The target, a carboxypeptidase regulatory-like domain-containing protein from Rosistilla: MHAISHARYGLSLPVAILAICCLGCSEDGPELGAVTGTVTLDGQPLSGALVTLAPESGRSSSGRTDEAGHYELKFTFDRAGAHVGSHLVRITTAGNPESEARSEEKLPARYNSETELKAQVESGSNQLDFELTSGGAPPSKSKPAGVSSSRSSA

The starting design, a 65-residue minibinder: SSVRYLLRLLRYYVKKRDFRKARRVYKEIMKAIKENPDEKEAYEELKKILDEYDDQIPAWVYLEQ

The two are predicted to dock like this:
Amino acid sequence: MHAISHARYGLSLPVAILAICCLGCSEDGPELGAVTGTVTLDGQPLSGALVTLAPESGRSSSGRTDEAGHYELKFTFDRAGAHVGSHLVRITTAGNPESEARSEEKLPARYNSETELKAQVESGSNQLDFELTSGGAPPSKSKPAGVSSSRSSA
Amino acid sequence: SSVRYLLRLLRYYVKKRDFRKARRVYKEIMKAIKENPDEKEAYEELKKILDEYDDQIPAWVYLEQ
């Protein structure tokens, strides 16, 4: 048969109806925005990375990237998403230093222990993609040239 | 064996803040609930344990990967 499936994505309507985000009637707990996205390192999907968004106050949310570098944030065991608002972003390949078998950290400290990455989460759906680099090339807007010798906090 | 045993282990590891082991047990509980979806009592007890500790449990414990 010629019903070549390449031209049909039969889930178009159901996916659009996933505008279940119209659940704005949820009155339980804090307002969350759904967060998904991808992580790449030097243009390659980064599998097994732990992405954590920490709000200014309240519970952090985390997700781990799959083989395609895709993640979805989880807030609690039965709720996905993250607090609406501003978050500090931490991305690590070493896993949780307290309790998991540690893997080697592949990312520069600027993405985890020294992170200054920020993200905004809005109500509804959010796609937050992180295109990371392993090189130490500072952005051309680099920080003060005279680096203070303050490498104390890890 | 019994999901009740796993629930007691989960409470123990969460209380001790051994989240690596808590995650392992959590995943076994979720597997057991999935295999016997008519047993809502286990899910409710799981929820009670996790709500008792709330934000003390890192969100990565709940990740499926």

The site ran across target strands carrying Leu50, Ser61 to Arg64 and Lys74, and the loops around Arg59, Phe77 and Pro97. All structures and binding outcomes here were computed, and none came from experiment.

At the start, binder Tyr26 on helix 2 and Tyr43, Lys47 and Leu50 on helix 3 gathered around target Phe77. Binder Lys47 and Asp54 formed salt bridges with target Asp78 and Arg59, respectively. The binder's C-terminal loop lay across the strands, making contact through Ala59, Trp60, Tyr62 and Leu63.

## Design 1: I57R

Once I57R was in the sequence, predicted affinity was lower than at the start. Ile57, in the binder's C-terminal loop, had hydrogen-bonded through its backbone to target Arg59. An arginine could make the same bond, but would bring a positive charge near another, which may have been the trouble. The variant could not be placed reliably on the target, and the change was dropped.

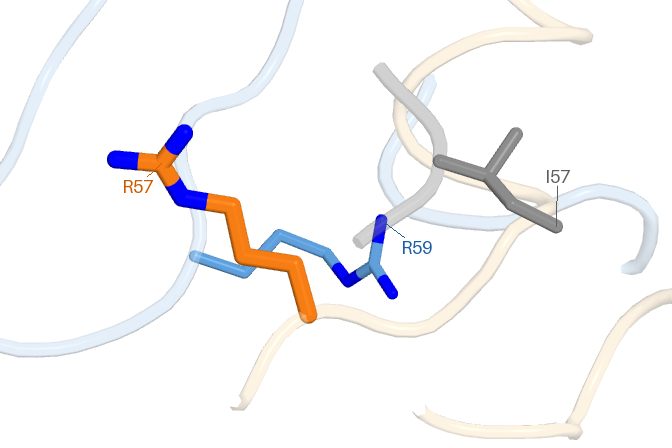
I57R laid onto the earlier pose beside target Arg59, with the old side chain gray, the new one orange and target residues blue. The close-ups each come from a single predicted structure, whose polar contacts are dashed; only those that persist from model to model count as bonds in the text.

## Design 2: F19Y+A59M+Q65A

Next came F19Y+A59M+Q65A, which hurt predicted binding badly. Binder Phe19 on helix 2 and the terminal Gln65 had only grazed target Glu98 and Arg64, while binder Ala59 sat against target Ser61. Methionine may have been too large for that spot, but with three changes and no dependable model of the complex, the cause stayed open.

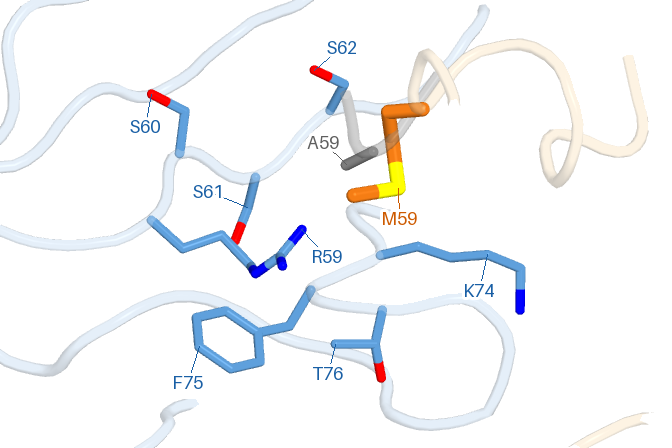
A59M with target Arg59 to Ser62 and Lys74 to Thr76.

## Design 3: R20A+R23L+D54E

The R20A+R23L+D54E variant was predicted to lose much of the starting affinity. On binder helix 2, Arg20 had rested against target Glu100, and Arg23 had no stable partner. Binder Asp54 had held target Arg59 by a salt bridge and a backbone hydrogen bond. No clear binding mode emerged. Removing two positive charges near an acidic target loop could have mattered, as could lengthening the acid.

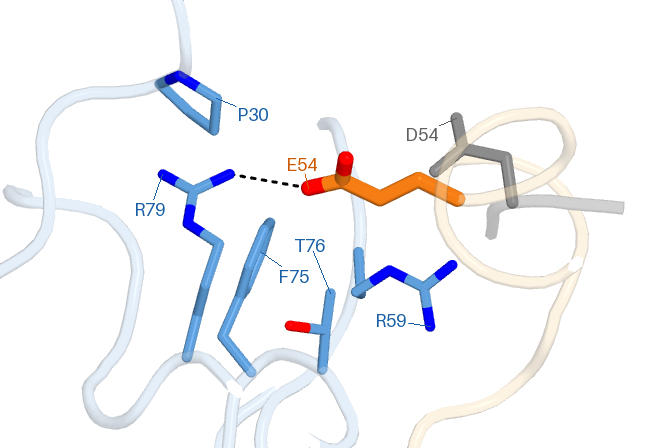
D54E with target Arg59, Phe75, Thr76 and Arg79.

## Design 4: F19I+I57Y+Q65A

For F19I+I57Y+Q65A, the computed verdict was weaker binding than at the start. The binder settled in a different pose, with Tyr57 against target Leu50 and Thr52, and the backbone bond from that position to target Arg59 was gone. Binder Ile19 and Ala65 made only glancing contacts. The aromatic ring had found a surface, but the new arrangement apparently did not repay what was lost.

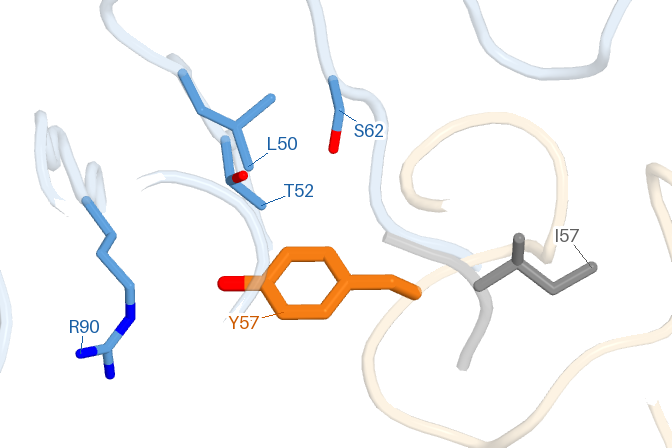
I57Y, with the old binder laid onto the new pose, near target Leu50, Thr52, Ser62 and Arg90.

## Design 5: D51N+D55N+I57Q

Set against the starting design, D51N+D55N+I57Q was predicted to bind far worse. Binder Asp51 and Asp55, on helix 3, had only brushed target Phe77 and Arg59, and the variant gave no trustworthy pose. Losing an acid near target Arg59 may have contributed. All three designs that replaced binder Ile57 had now lost ground, hinting that its branched side chain helped position the loop.

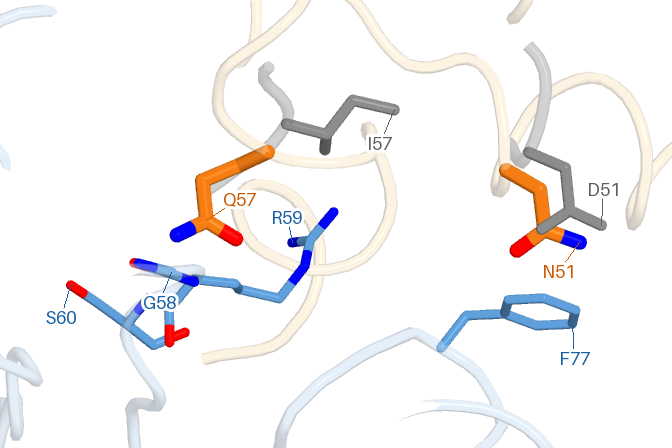
I57Q and D51N laid onto the earlier pose, near target Gly58, Arg59, Ser60 and Phe77.

## Design 6: S2M+R20Y+D51R

With S2M+R20Y+D51R in the sequence, predicted affinity was much higher. Binder Arg51 lay against target Phe77 and formed a salt bridge with target Asp78, where the aspartate had hardly made contact. Arginine suited that pair, offering a long stem for the ring and a positive tip for the acid.

On binder helix 2, Tyr20 packed against target Pro97, a common pairing of rings, in place of the old arginine's contact with target Glu100. Binder Met2, on helix 1, stayed clear of the interface, and binder Tyr26 and Tyr43 eased away from target Phe77. The gain could not be divided among the changes, and all three were carried forward in the best design so far.

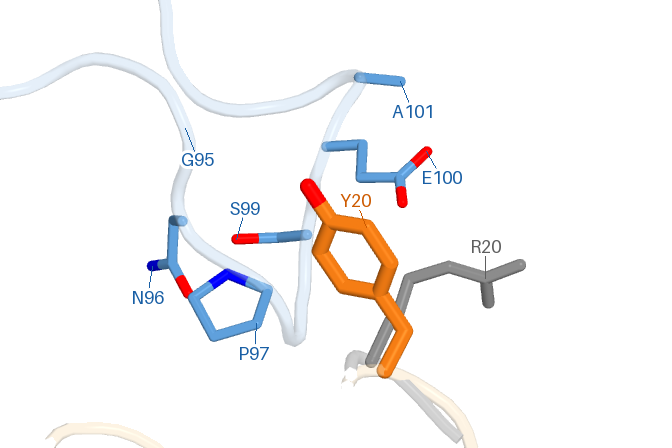
R20Y beside the target loop from Gly95 to Ala101, including Pro97 and Glu100.

## Design 7: Y26F+D54P+Y62L

Then came Y26F+D54P+Y62L, which sharply reduced predicted binding. Binder Tyr26 was by now marginal to target Phe77, but binder Asp54 made a backbone bond to target Arg59, and binder Tyr62 covered target Lys74, Thr76 and Phe77. The complex could not be modelled with confidence. Proline may have distorted the end of helix 3, and leucine lacked the tyrosine's broad face, so either could have been responsible.

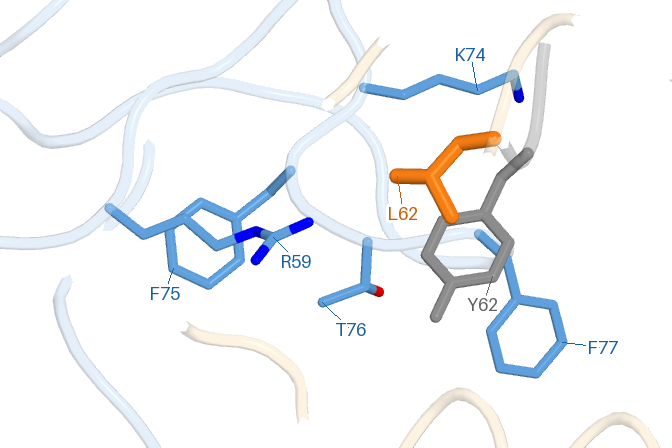
Y62L with target Arg59 and Lys74 to Phe77.

## Design 8: K47G+R51E+Q65E

The K47G+R51E+Q65E variant was expected to lose a great deal of affinity. Binder Gly47 scarcely reached target Phe77, and binder Glu51 lost both that ring and target Asp78, whose charge it now shared. Binder Glu65 kept only a backbone bond to target Arg64. Binder Tyr20 and Trp60 also left target Pro97. A restored salt bridge from binder Asp54 to target Arg59, and a contact from binder Trp60 to target Asn96, evidently did not compensate.

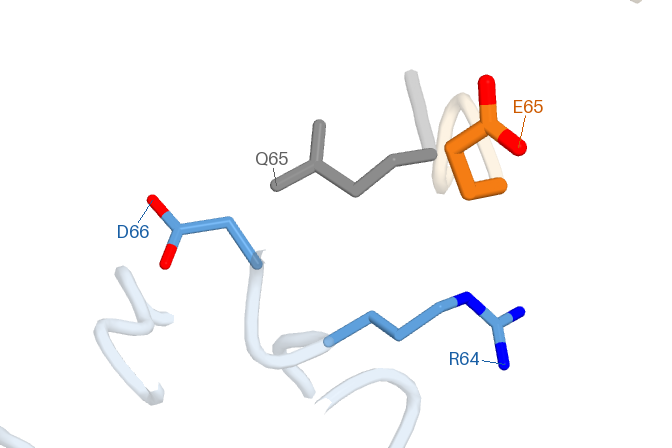
Q65E with target Arg64 and Asp66.

## Design 9: K47L

For K47L, the prediction was weaker binding than in the best design so far. Leucine packed against target Phe77 from binder helix 3, as the lysine had, but binder Tyr20 lost target Pro97. The local contacts did not explain the result. Perhaps the lysine's reach, or its charge near target Asp78, helped set the binder's angle.

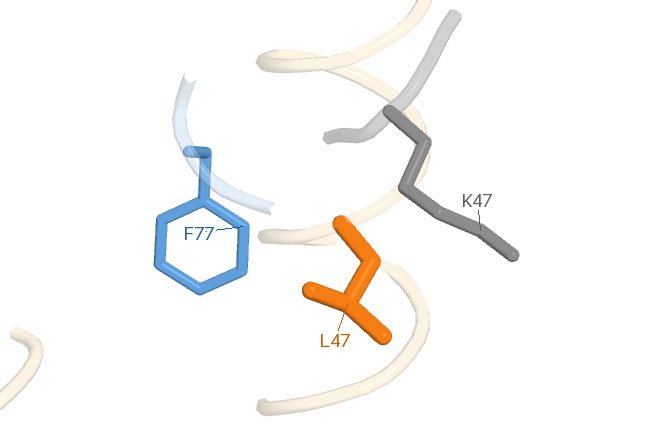
K47L beside target Phe77.

## Design 10: Q65E

Compared with the best design so far, Q65E alone was predicted to bind worse. Binder Gln65 had packed against target Arg64 and made two hydrogen bonds, one through its own backbone and one to the arginine's backbone. Glutamate kept only the first, while binder Trp60 gained a contact with target Asn96. An acid might seem a natural partner for arginine, but no salt bridge formed. The amide, which can donate a hydrogen bond, seemed the better fit.

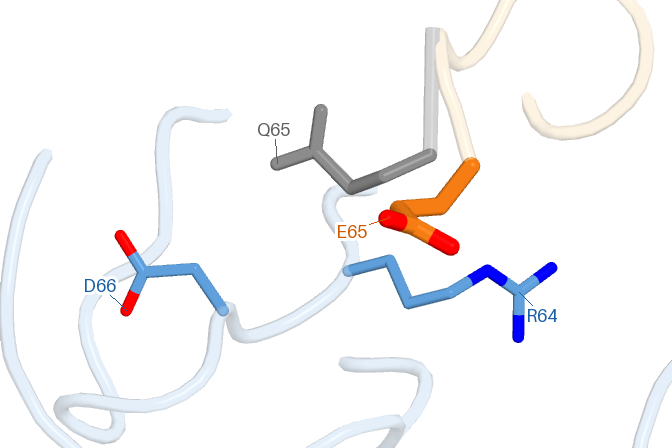
Q65E near target Arg64 and Asp66.

## Design 11: D54E

Once D54E was introduced on its own, predicted affinity rose. Binder Glu54 kept the backbone bond to target Arg59 and also packed against target Thr76, while binder Ala59 gained a contact with target Ser62. The extra methylene probably supplied useful reach without giving up the negative charge. The same change had been part of design 3, so that loss likely came from its companions or the earlier background. D54E was kept, making this the best design so far.

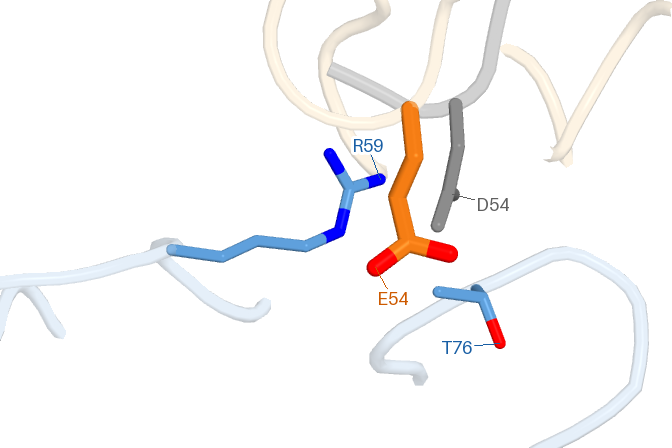
D54E with target Arg59 and Thr76.

## Design 12: R23Y+E54Q+W60F

Next was R23Y+E54Q+W60F, which did heavy damage to predicted binding. Binder Arg23 had by now formed a salt bridge with target Glu98, binder Glu54 met target Arg59 and Thr76, and binder Trp60 spanned target Leu50 and Pro97. The changes removed two charges and shrank that spanning ring. No reliable pose remained to show which mattered most.

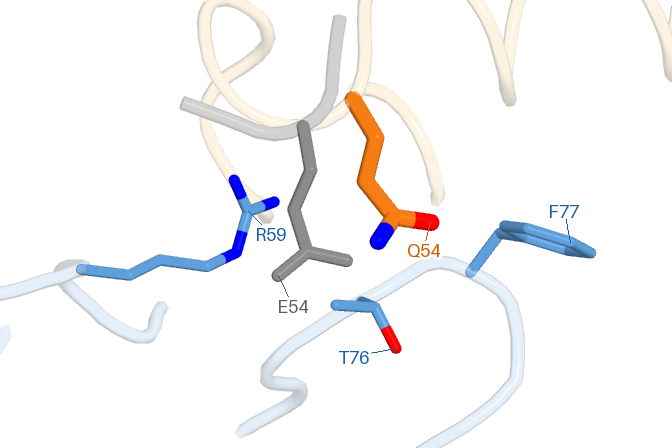
E54Q with target Arg59, Thr76 and Phe77.

## Design 13: R51L

The R51L variant was predicted to lose much of its affinity. Binder Leu51 only skimmed target Thr76, Phe77 and Asp78, so both the arginine's packing and its salt bridge were gone. Binder Tyr43 returned to target Phe77 without rescuing the design. This single change showed how much the model relied on Arg51, probably for both length and charge.

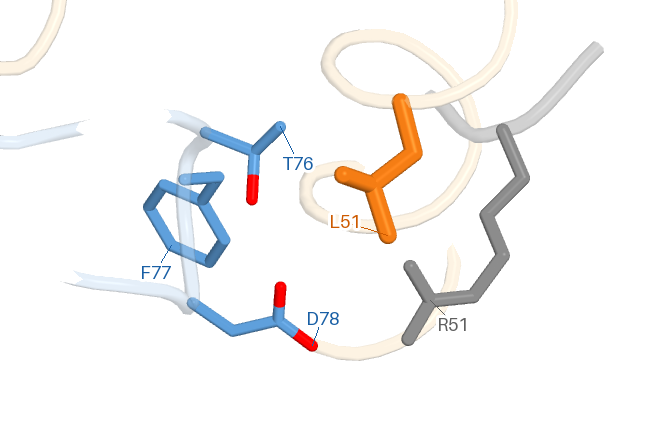
R51L with target Thr76, Phe77 and Asp78.

## Design 14: Y20K+Y43K+R51D

For Y20K+Y43K+R51D, the calculation pointed to weaker binding than in the best design so far. Binder Lys20 gave up target Pro97 and merely grazed target Ser99, and binder Lys43 lost the tyrosine's slight contact with target Phe77. Binder Asp51 hardly reached that ring and could not pair with target Asp78. The lost contacts fitted a decline, but did not explain why it was milder than with R51L alone.

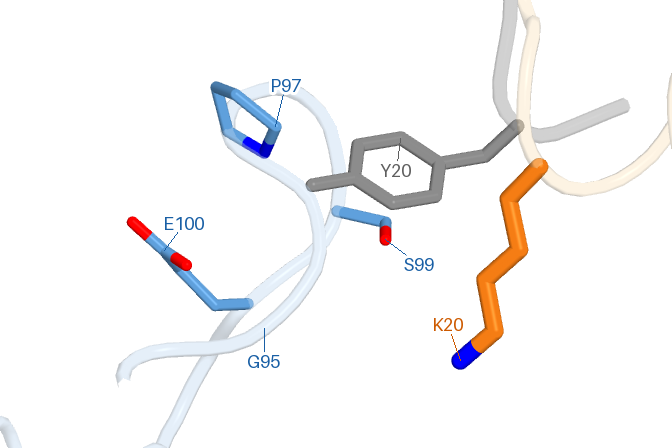
Y20K with target Gly95, Pro97, Ser99 and Glu100.

## Design 15: R51Y+E54Q+Y62L

Weighed against the best design so far, R51Y+E54Q+Y62L was predicted to bind far worse. Binder Tyr51 still packed on target Phe77, but offered target Asp78 a hydrogen bond in place of a salt bridge. Binder Gln54 kept its backbone bond to target Arg59 and lost target Thr76. Binder Leu62 touched the same three residues as the tyrosine had. With so much contact preserved, the lost charges and smaller side chain at 62 were plausible causes, though none was isolated.

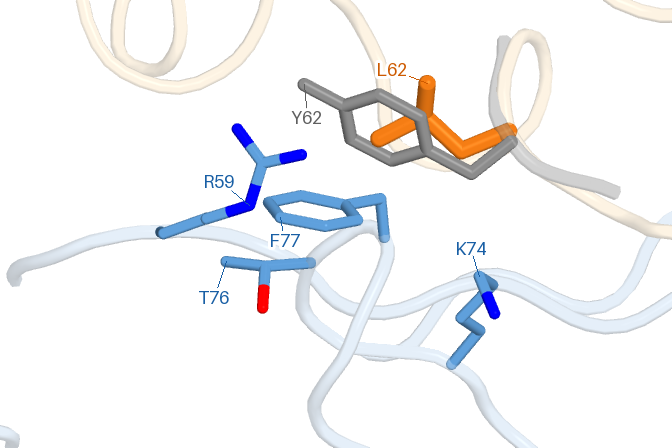
Y62L among target Arg59, Lys74, Thr76 and Phe77.

## Design 16: K27E+R51Y+Q65D

With K27E+R51Y+Q65D in place, predicted affinity was lower. Reversing the charge at position 27 of binder helix 2 broke a salt bridge with target Glu98. Binder Tyr51 again met target Phe77 and hydrogen-bonded to target Asp78, while binder Asp65 lost the backbone bond to target Arg64. Binder Tyr20 left target Pro97, binder Trp60 picked up target Asn96, and binder Arg23 came close to the like charge of target Arg64. Poorer charge matching probably contributed to the loss.

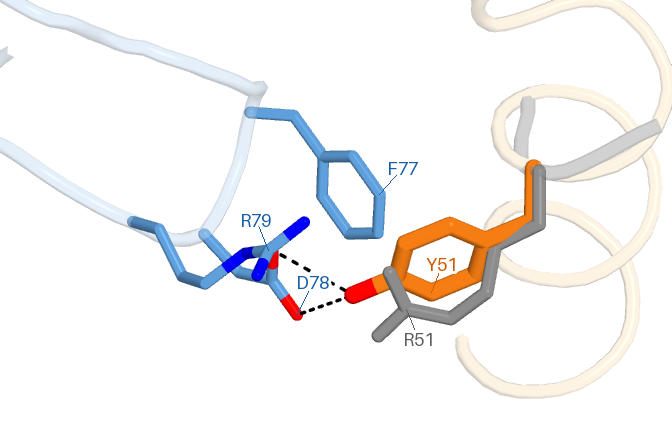
R51Y with target Phe77, Asp78 and Arg79.

## The overall best design

Design 11 was the best overall, carrying S2M+R20Y+D51R+D54E. It had a confidently modelled interface and was predicted to bind far better than the start.

Its sequence: SMVRYLLRLLRYYVKKRDFYKARRVYKEIMKAIKENPDEKEAYEELKKILREYEDQIPAWVYLEQ

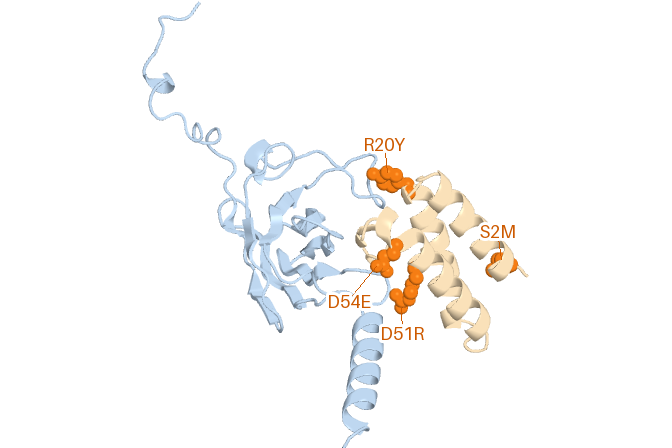
The whole final complex, with the target pale blue, the binder pale orange and side chains that differ from the start as orange spheres.

## What this target wants

The predictions favored long, charged side chains on binder helix 3. Arg51 served both target Phe77 and Asp78, with binder Lys47 and Leu50 completing the packing around the ring. At binder position 54, glutamate was preferred to aspartate, reaching target Thr76 while keeping the backbone bond to target Arg59.

On binder helix 2, the favored arrangement put an aromatic ring at 20 against target Pro97, and positive charges at 23 and 27 against target Glu98. In the binder's C-terminal loop, it kept Ile57, a small Ala59, the broad rings of Trp60 and Tyr62, and a neutral amide at 65. Binder Leu63, which lay over target Ser62, Gly63 and Lys74, was never varied, and the preferences at 20, 23, 27, 59, 60 and 62 rested on combined changes.

Single changes argued most directly against leucine at binder positions 47 and 51, arginine at 57 and glutamate at 65. More tentatively, the predictions discouraged acids facing target Asp78 or Glu98, proline or glutamine at binder position 54, and smaller side chains in place of the binder loop's aromatic rings.